The target was a DUF4192 family protein with this sequence: MSYHDLPHDIRTRSLGDPTLQGDVVDLVLGIEERRSGAMALMLCDEEDRGVQPVVLTDLREDASVADLRRLLDLLLPVVGEQGGAILVGRGRRRGLLPSDLDRQWHQATIEACDRYGVRLLGFHLASPDGVAALPQVLREAS

The starting design was a 66-residue minibinder: SEFVKEFLRRMLKKAKELGIEAPSPEEEVIELMKFPFGLDEVKGVKLIPLNEEDYEEVFKEYEEAQ

Folding the sequences together gives this model.
Amino acid sequence: MSYHDLPHDIRTRSLGDPTLQGDVVDLVLGIEERRSGAMALMLCDEEDRGVQPVVLTDLREDASVADLRRLLDLLLPVVGEQGGAILVGRGRRRGLLPSDLDRQWHQATIEACDRYGVRLLGFHLASPDGVAALPQVLREAS
Amino acid sequence: SEFVKEFLRRMLKKAKELGIEAPSPEEEVIELMKFPFGLDEVKGVKLIPLNEEDYEEVFKEYEEAQ
Repeated sequence: MSYHDLPHDIRTRSLGDPTLQGDVVDLVLGIEERRSGAMALMLCDEEDRGVQPVVLTDLREDASVADLRRLLDLLLPVVGEQGGAILVGRGRRRGLLPSDLDRQWHQATIEACDRYGVRLLGFHLASPDGVAALPQVLREAS
Repeated sequence: SEFVKEFLRRMLKKAKELGIEAPSPEEEVIELMKFPFGLDEVKGVKLIPLNEEDYEEVFKEYEEAQ
């Protein structure tokens, strides 16, 4: 993916818009990244504008959440300090139906965002079949 | 832009603490590969620069501090 190809409108607009979220995930995660199980995080500023795409590479679809938690503990403190947010895309080889592990990754991301005061704008699955948002879950119950 | 520079400074500091080779920016499209943070299953963290000048500034600072 070439970040120079991102429309200027996307870079200056809030990623709180769910339709824009899907377009951003679609741009950041190419088909090969999806097939290999890559994960993308768009770090966003206090107005939810995307400022720093981050891609976790060489993940298997069946990878445990432990490394995700360690990486979020590394990535999210500065985001929280800046009043920011993240938008997440999780690659998979095929299909858009959430697995149990996808739900664990989603929940771990919710928990980390809560821990650092970061808004989670959305969590999307991305495969060669397209991009689909996971429904938000009640964060206080976790 | 201060968000991105502070983020990148922290990533480079963490990489140094872990003994991981710091990446170098590329001139036209900077994809920072191979940020292995001592993780079991994640092999790399790729940063896609949206403002190359911020990256050049921070990497210059980092190199001068050795």

The site combined an exposed target strand, around V51 to T57, with a neighbouring helix bearing L71, L74, L75 and V78. Binder residues 43 to 48 paired with that strand through backbone hydrogen bonds, while the binder's first helix set F3 and F7 against the hydrophobic surface beside it. Binder loops at either end of the strand placed E41 near target R60 and L50 near target Y3. Every structure here was predicted, and every verdict on binding was computed from those structures rather than measured. We compare each mutant with the parent, meaning the best design up to that point.

The first mutant, K46T+L50F, was predicted to bind worse. Threonine kept the backbone hydrogen bond to target V55 but lost the lysine's packing against V55 and T57. Phenylalanine at binder position 50 left target Y3 and reached toward L6, R11, M42 and G50. Either mutation could have been responsible.

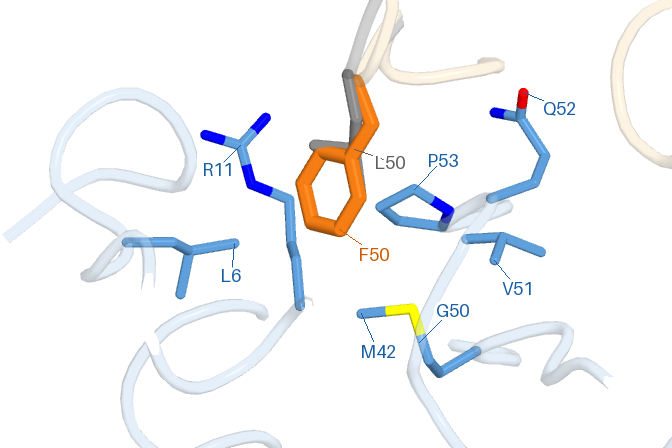
L50F, with the old side chain in gray, the new one in orange, and target residues including L6, R11, V51 and P53 in blue. These views use one predicted model apiece and draw its polar contacts as dashes; the text follows the consensus of the predictions, so the two can differ.

E41D was predicted to be neutral. The shorter acid kept the salt bridge to target R60 and added hydrogen bonds to S64, but it also sat close to the negative charge of target D67. The gain and the repulsion may have cancelled, and the parent stayed.

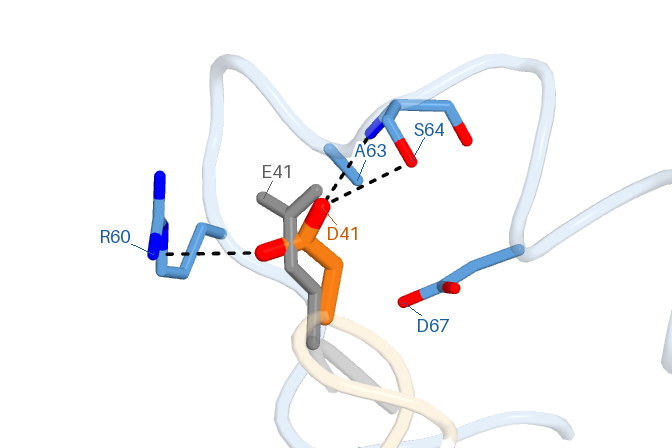
E41D beside target R60, A63, S64 and D67.

With F3H+V45Y, the modelled interaction got much weaker. In the parent, binder F3 nestled among target L43, D45, V51, V79 and Q82, and binder V45 rested on target L56. The mutant could not be placed reliably, so we had no new contacts to inspect. A more polar ring at position 3 and extra bulk at 45 were both plausible causes.

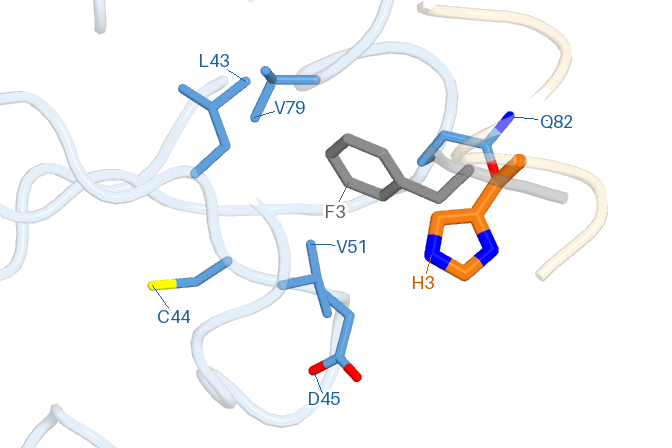
F3H, with the mutant laid onto the parent's pose, among target L43, D45, V51, V79 and Q82.

F7Q+K14V was also predicted to bind far worse. Binder F7 had spanned target L43, Q52, V54, L75 and V78, while binder K14 had lain against target L74. No dependable pose emerged. Glutamine would be a poor match for that largely oily patch, although its effect could not be separated from the valine's.

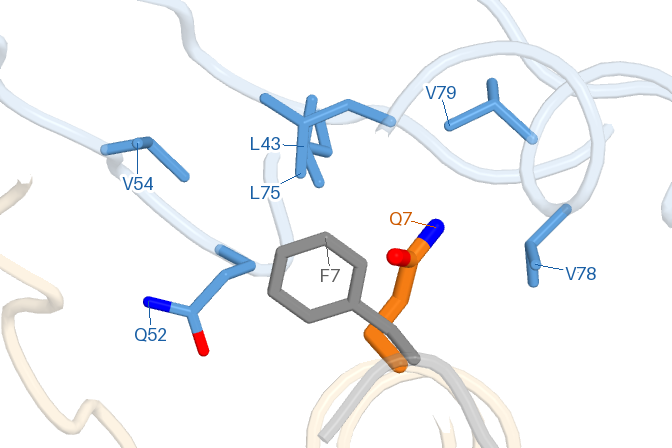
F7Q with target L43, Q52, V54, L75 and V78.

L50D was predicted to be deleterious. The leucine's packing on target Y3, V51 and P53 gave way to a salt bridge with target R11, and the backbone of binder G38 gained a hydrogen bond to target R70. Apparently these polar contacts did not repay the loss of hydrophobic ones.

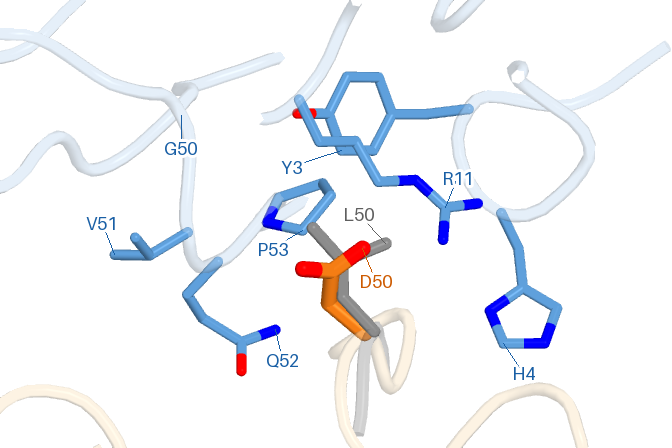
L50D near target Y3, R11, V51 and P53.

For F3N+V4S, predicted binding fell sharply. Both original residues had touched target V51, with F3 also filling the space by target L43 and V79. With small polar side chains in their place, the binder had no convincing position on the target, which suggested that this end of its helix served as a hydrophobic anchor.

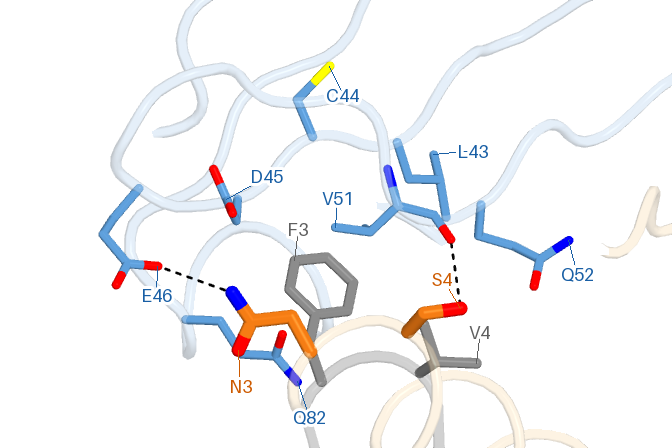
F3N+V4S with target L43, D45, V51 and Q82.

F3K+K46W was predicted to be strongly deleterious. It put a charge where F3 had met target L43 and V79, and a bulky ring where binder K46 had lain across target V55 and T57. Burying a lysine is generally costly, but the complex was too uncertain to show what either new residue did.

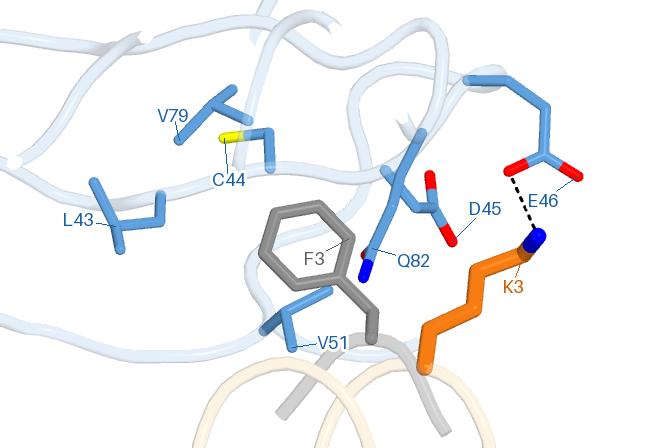
F3K with target L43, D45, V51, V79 and Q82.

The modelled interaction weakened with K46W+I48Q. Tryptophan preserved the backbone bond to target V55 and both touched and hydrogen-bonded to T57. Glutamine kept a backbone bond to target Q52, but lost the isoleucine's packing on Y3 and P53 and its backbone pairing with P53. Hydrogen bonds from binder G44 to target T57 and from binder Y55 to target Q52 also dropped out, though G44 kept its strand pairing. The pattern suggested a less well seated strand, without isolating either mutation.

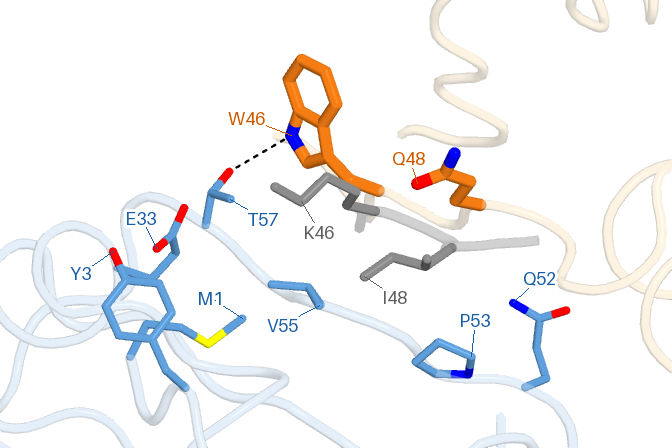
K46W+I48Q along target Y3, Q52, P53, V55 and T57.

F3S, on its own, was predicted to bind far worse. Serine offered little to replace the ring's packing among target L43, V51 and V79, and again there was no trustworthy pose. Losing F3 was therefore sufficient for a large drop, which made it a likely contributor in the earlier double mutants that replaced it.

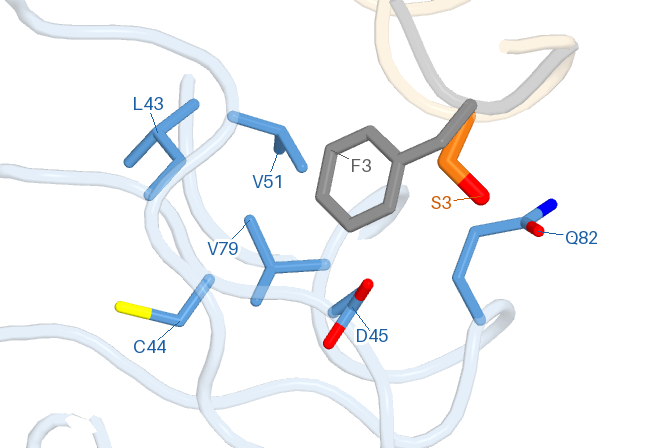
F3S, with the mutant laid onto the parent's pose, among target L43, V51, V79 and Q82.

E41A left the modelled interaction essentially unchanged. Alanine gave up the salt bridge to target R60, but bonded to that residue backbone to backbone and lay against target A63 and D67. An acid at binder position 41 thus appeared dispensable.

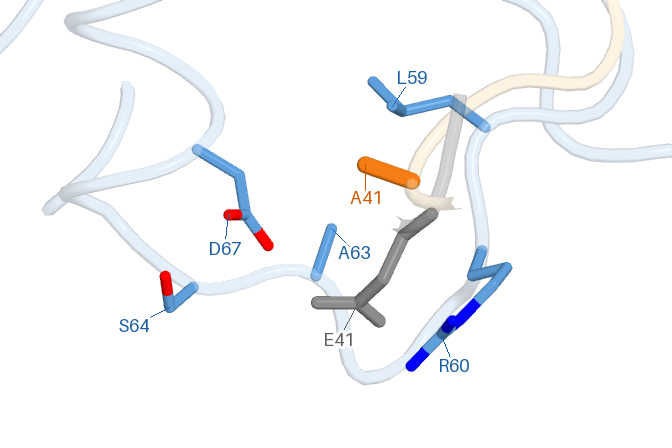
E41A beside target R60, A63 and D67.

L50F alone was predicted to bind worse. The ring kept target V51 and P53 and added L6, I10, R11, M42 and G50, yet it lost target Y3, and binder K14 came away from target L74. A broader footprint was no guarantee of improvement. Both phenylalanine and aspartate at position 50 had given up Y3, so that contact may have been what favored leucine.

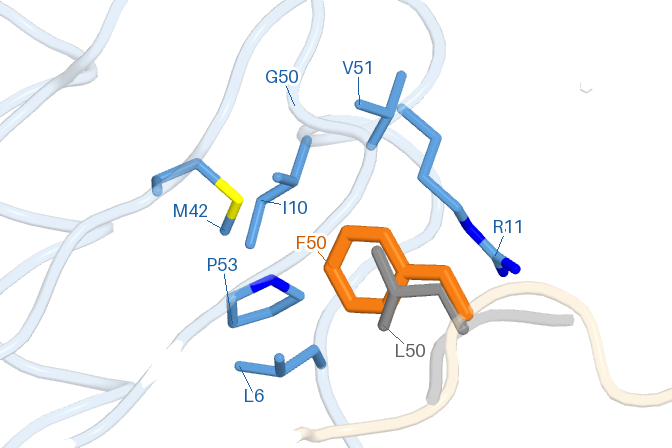
L50F among target L6, I10, R11, M42, V51 and P53.

L39R+E52P was predicted to be neutral. Binder L39 had touched target D67 and L71, binder E52 had only grazed target H4, and neither replacement held a consistent contact. Meanwhile binder F37 gained packing on target L59 and L68, and binder L50 on target R11, which perhaps compensated.

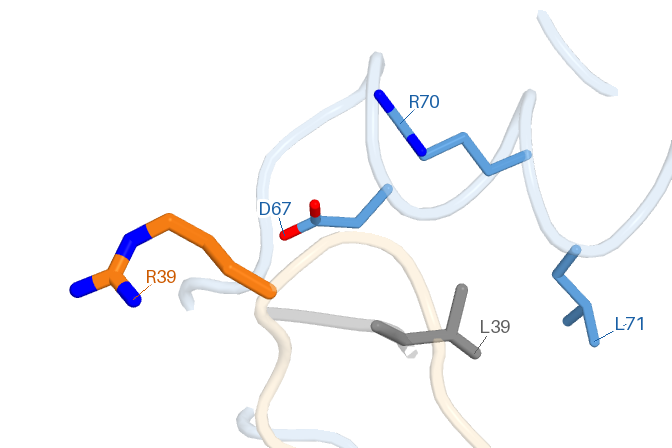
L39R near target D67, R70 and L71.

F7V+G44S was predicted to bind about as well as the parent. Valine retained target L43 and V78 while giving up Q52, V54 and L75. Serine kept the backbone bonds to target T57 and added one from its side chain, while binder V45 lost touch with target L56. Position 7 may tolerate a smaller hydrophobic residue, or the serine may have offset a loss there.

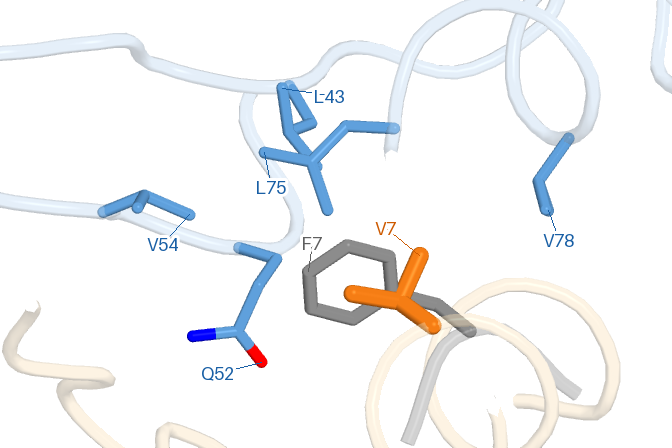
F7V with target L43, Q52, V54, L75 and V78.

I30V+Y55H made the modelled interaction weaker. Binder position 30 had no persistent contact with the target before or after, and histidine kept the tyrosine's hydrogen bond to target Q52. The contacts did not explain this result, and the starting design remained the parent.

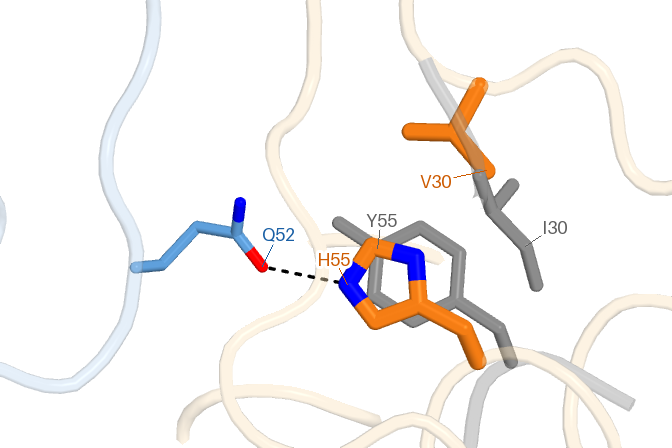
I30V+Y55H with target Q52.

P36A was predicted to bind far better, and it became the parent. The proline, in the binder's second helix, had made no lasting contact with the target. Alanine settled against target L74, and its backbone hydrogen-bonded to target R70. The effects spread: binder L32 also reached L74, and binder F3 and E6 gained contacts with target Q82, while binder E6 and F7 left target V78 and binder M11 left target L75. Proline lacks an amide hydrogen and constrains the backbone, whereas alanine fits readily into a helix. A reasonable inference was that the mutation let this helix lie more comfortably against the target's.

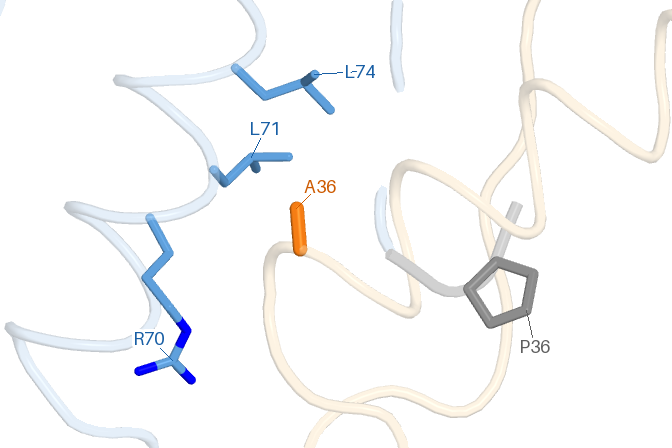
P36A, with the old binder laid onto the new pose, beside target R70, L71 and L74.

On that background, M33I+E41K was predicted to be beneficial, and both mutations were carried forward. Binder M33 had touched target V54, L71 and L75, and isoleucine kept only L75. Binder E41 had formed a salt bridge with target R60, but in this parent it also sat near the target's acidic D62 and D67. Lysine kept the backbone bond to R60, lay against D62 and formed a salt bridge with D67. New backbone hydrogen bonds also linked binder D40 to target R60 and binder K43 to target D58. Turning repulsion into attraction would fit the neutral results for aspartate and alanine, neither of which could pair with D67's charge. Still, those were tried on an earlier parent, and neither new mutation was tested alone.

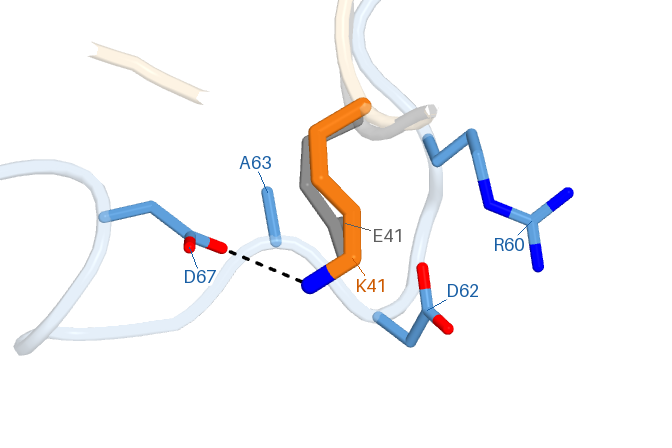
E41K among target R60, D62, A63 and D67.

V42G was predicted to bind worse than this new parent. Valine had rested on target L56 and L59, whereas glycine only skimmed T57, D58 and L59. The salt bridge from binder K41 to target D67 disappeared, as did the backbone bond from binder K43 to target D58. The valine probably both supplied hydrophobic contact and steadied its neighbours.

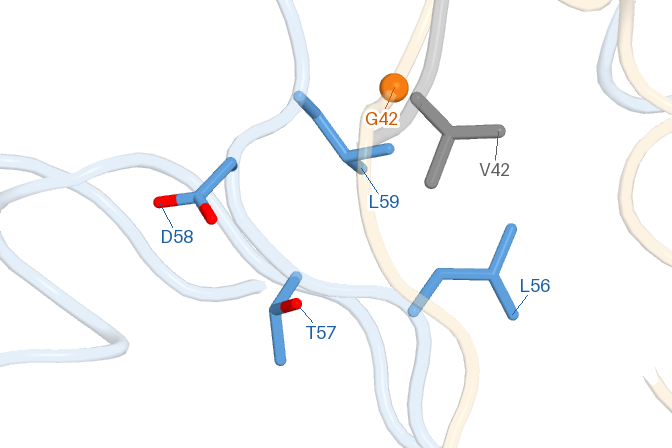
V42G beside target L56, T57, D58 and L59.

K46N made no appreciable difference to predicted binding and was not kept. Asparagine lost the lysine's salt bridge to target E33 and its packing on target V55, but the backbone bond to V55 survived, as it had with threonine and tryptophan. Here the backbone seemed to matter more than the side chain.

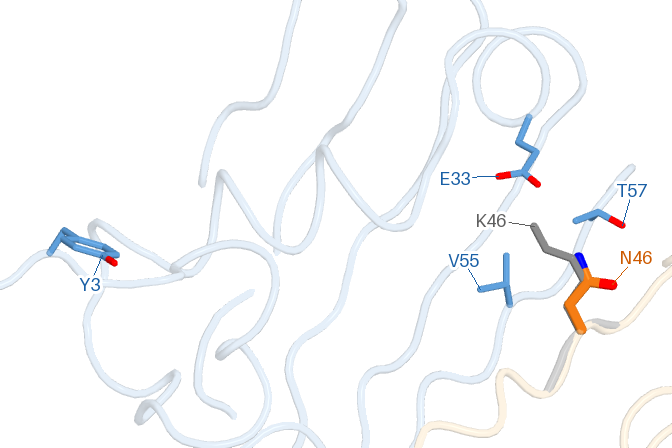
K46N near target Y3, E33, V55 and T57.

The best design overall carried M33I+P36A+E41K. It had a confidently modelled interface and was predicted to bind far better than the start, with this sequence: SEFVKEFLRRMLKKAKELGIEAPSPEEEVIELIKFAFGLDKVKGVKLIPLNEEDYEEVFKEYEEAQ

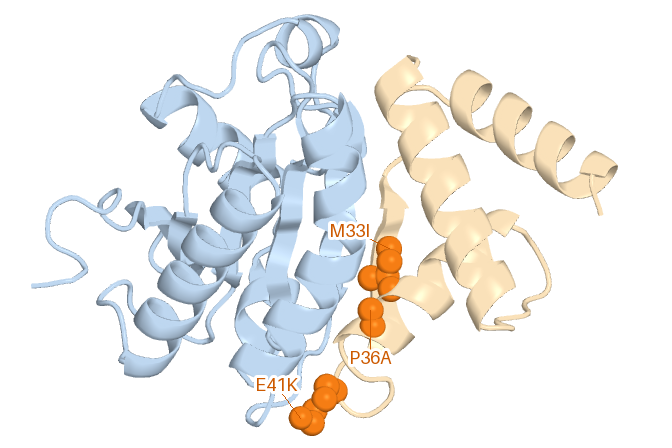
The whole final complex, with the target in pale blue, the binder in pale orange, and the side chains changed by M33I+P36A+E41K as orange spheres.

So what did this target want from a binder? The predictions favored a hydrophobic anchor on the binder's first helix, above all phenylalanine at position 3 against target L43, V51 and V79, probably supported by a nonpolar residue at 7. They favored a binder strand paired with the target's from P53 to D58, with hydrophobic side chains at both ends: valine at 42 against target L56 and L59, and leucine at 50, probably helped by isoleucine at 48, around target P53. In the second helix they favored alanine over proline at 36, facing target R70 and L74. Lysine at 41, near target D62 and D67, was favored together with isoleucine at 33, while binder positions 39 and 46 appeared more forgiving.

The predictions argued against polar or charged residues at binder position 3, glycine at 42, and either aspartate or phenylalanine at 50. Where an existing hydrophobic fit was given up, a new salt bridge or a wider spread of contacts could not be relied on to restore predicted binding.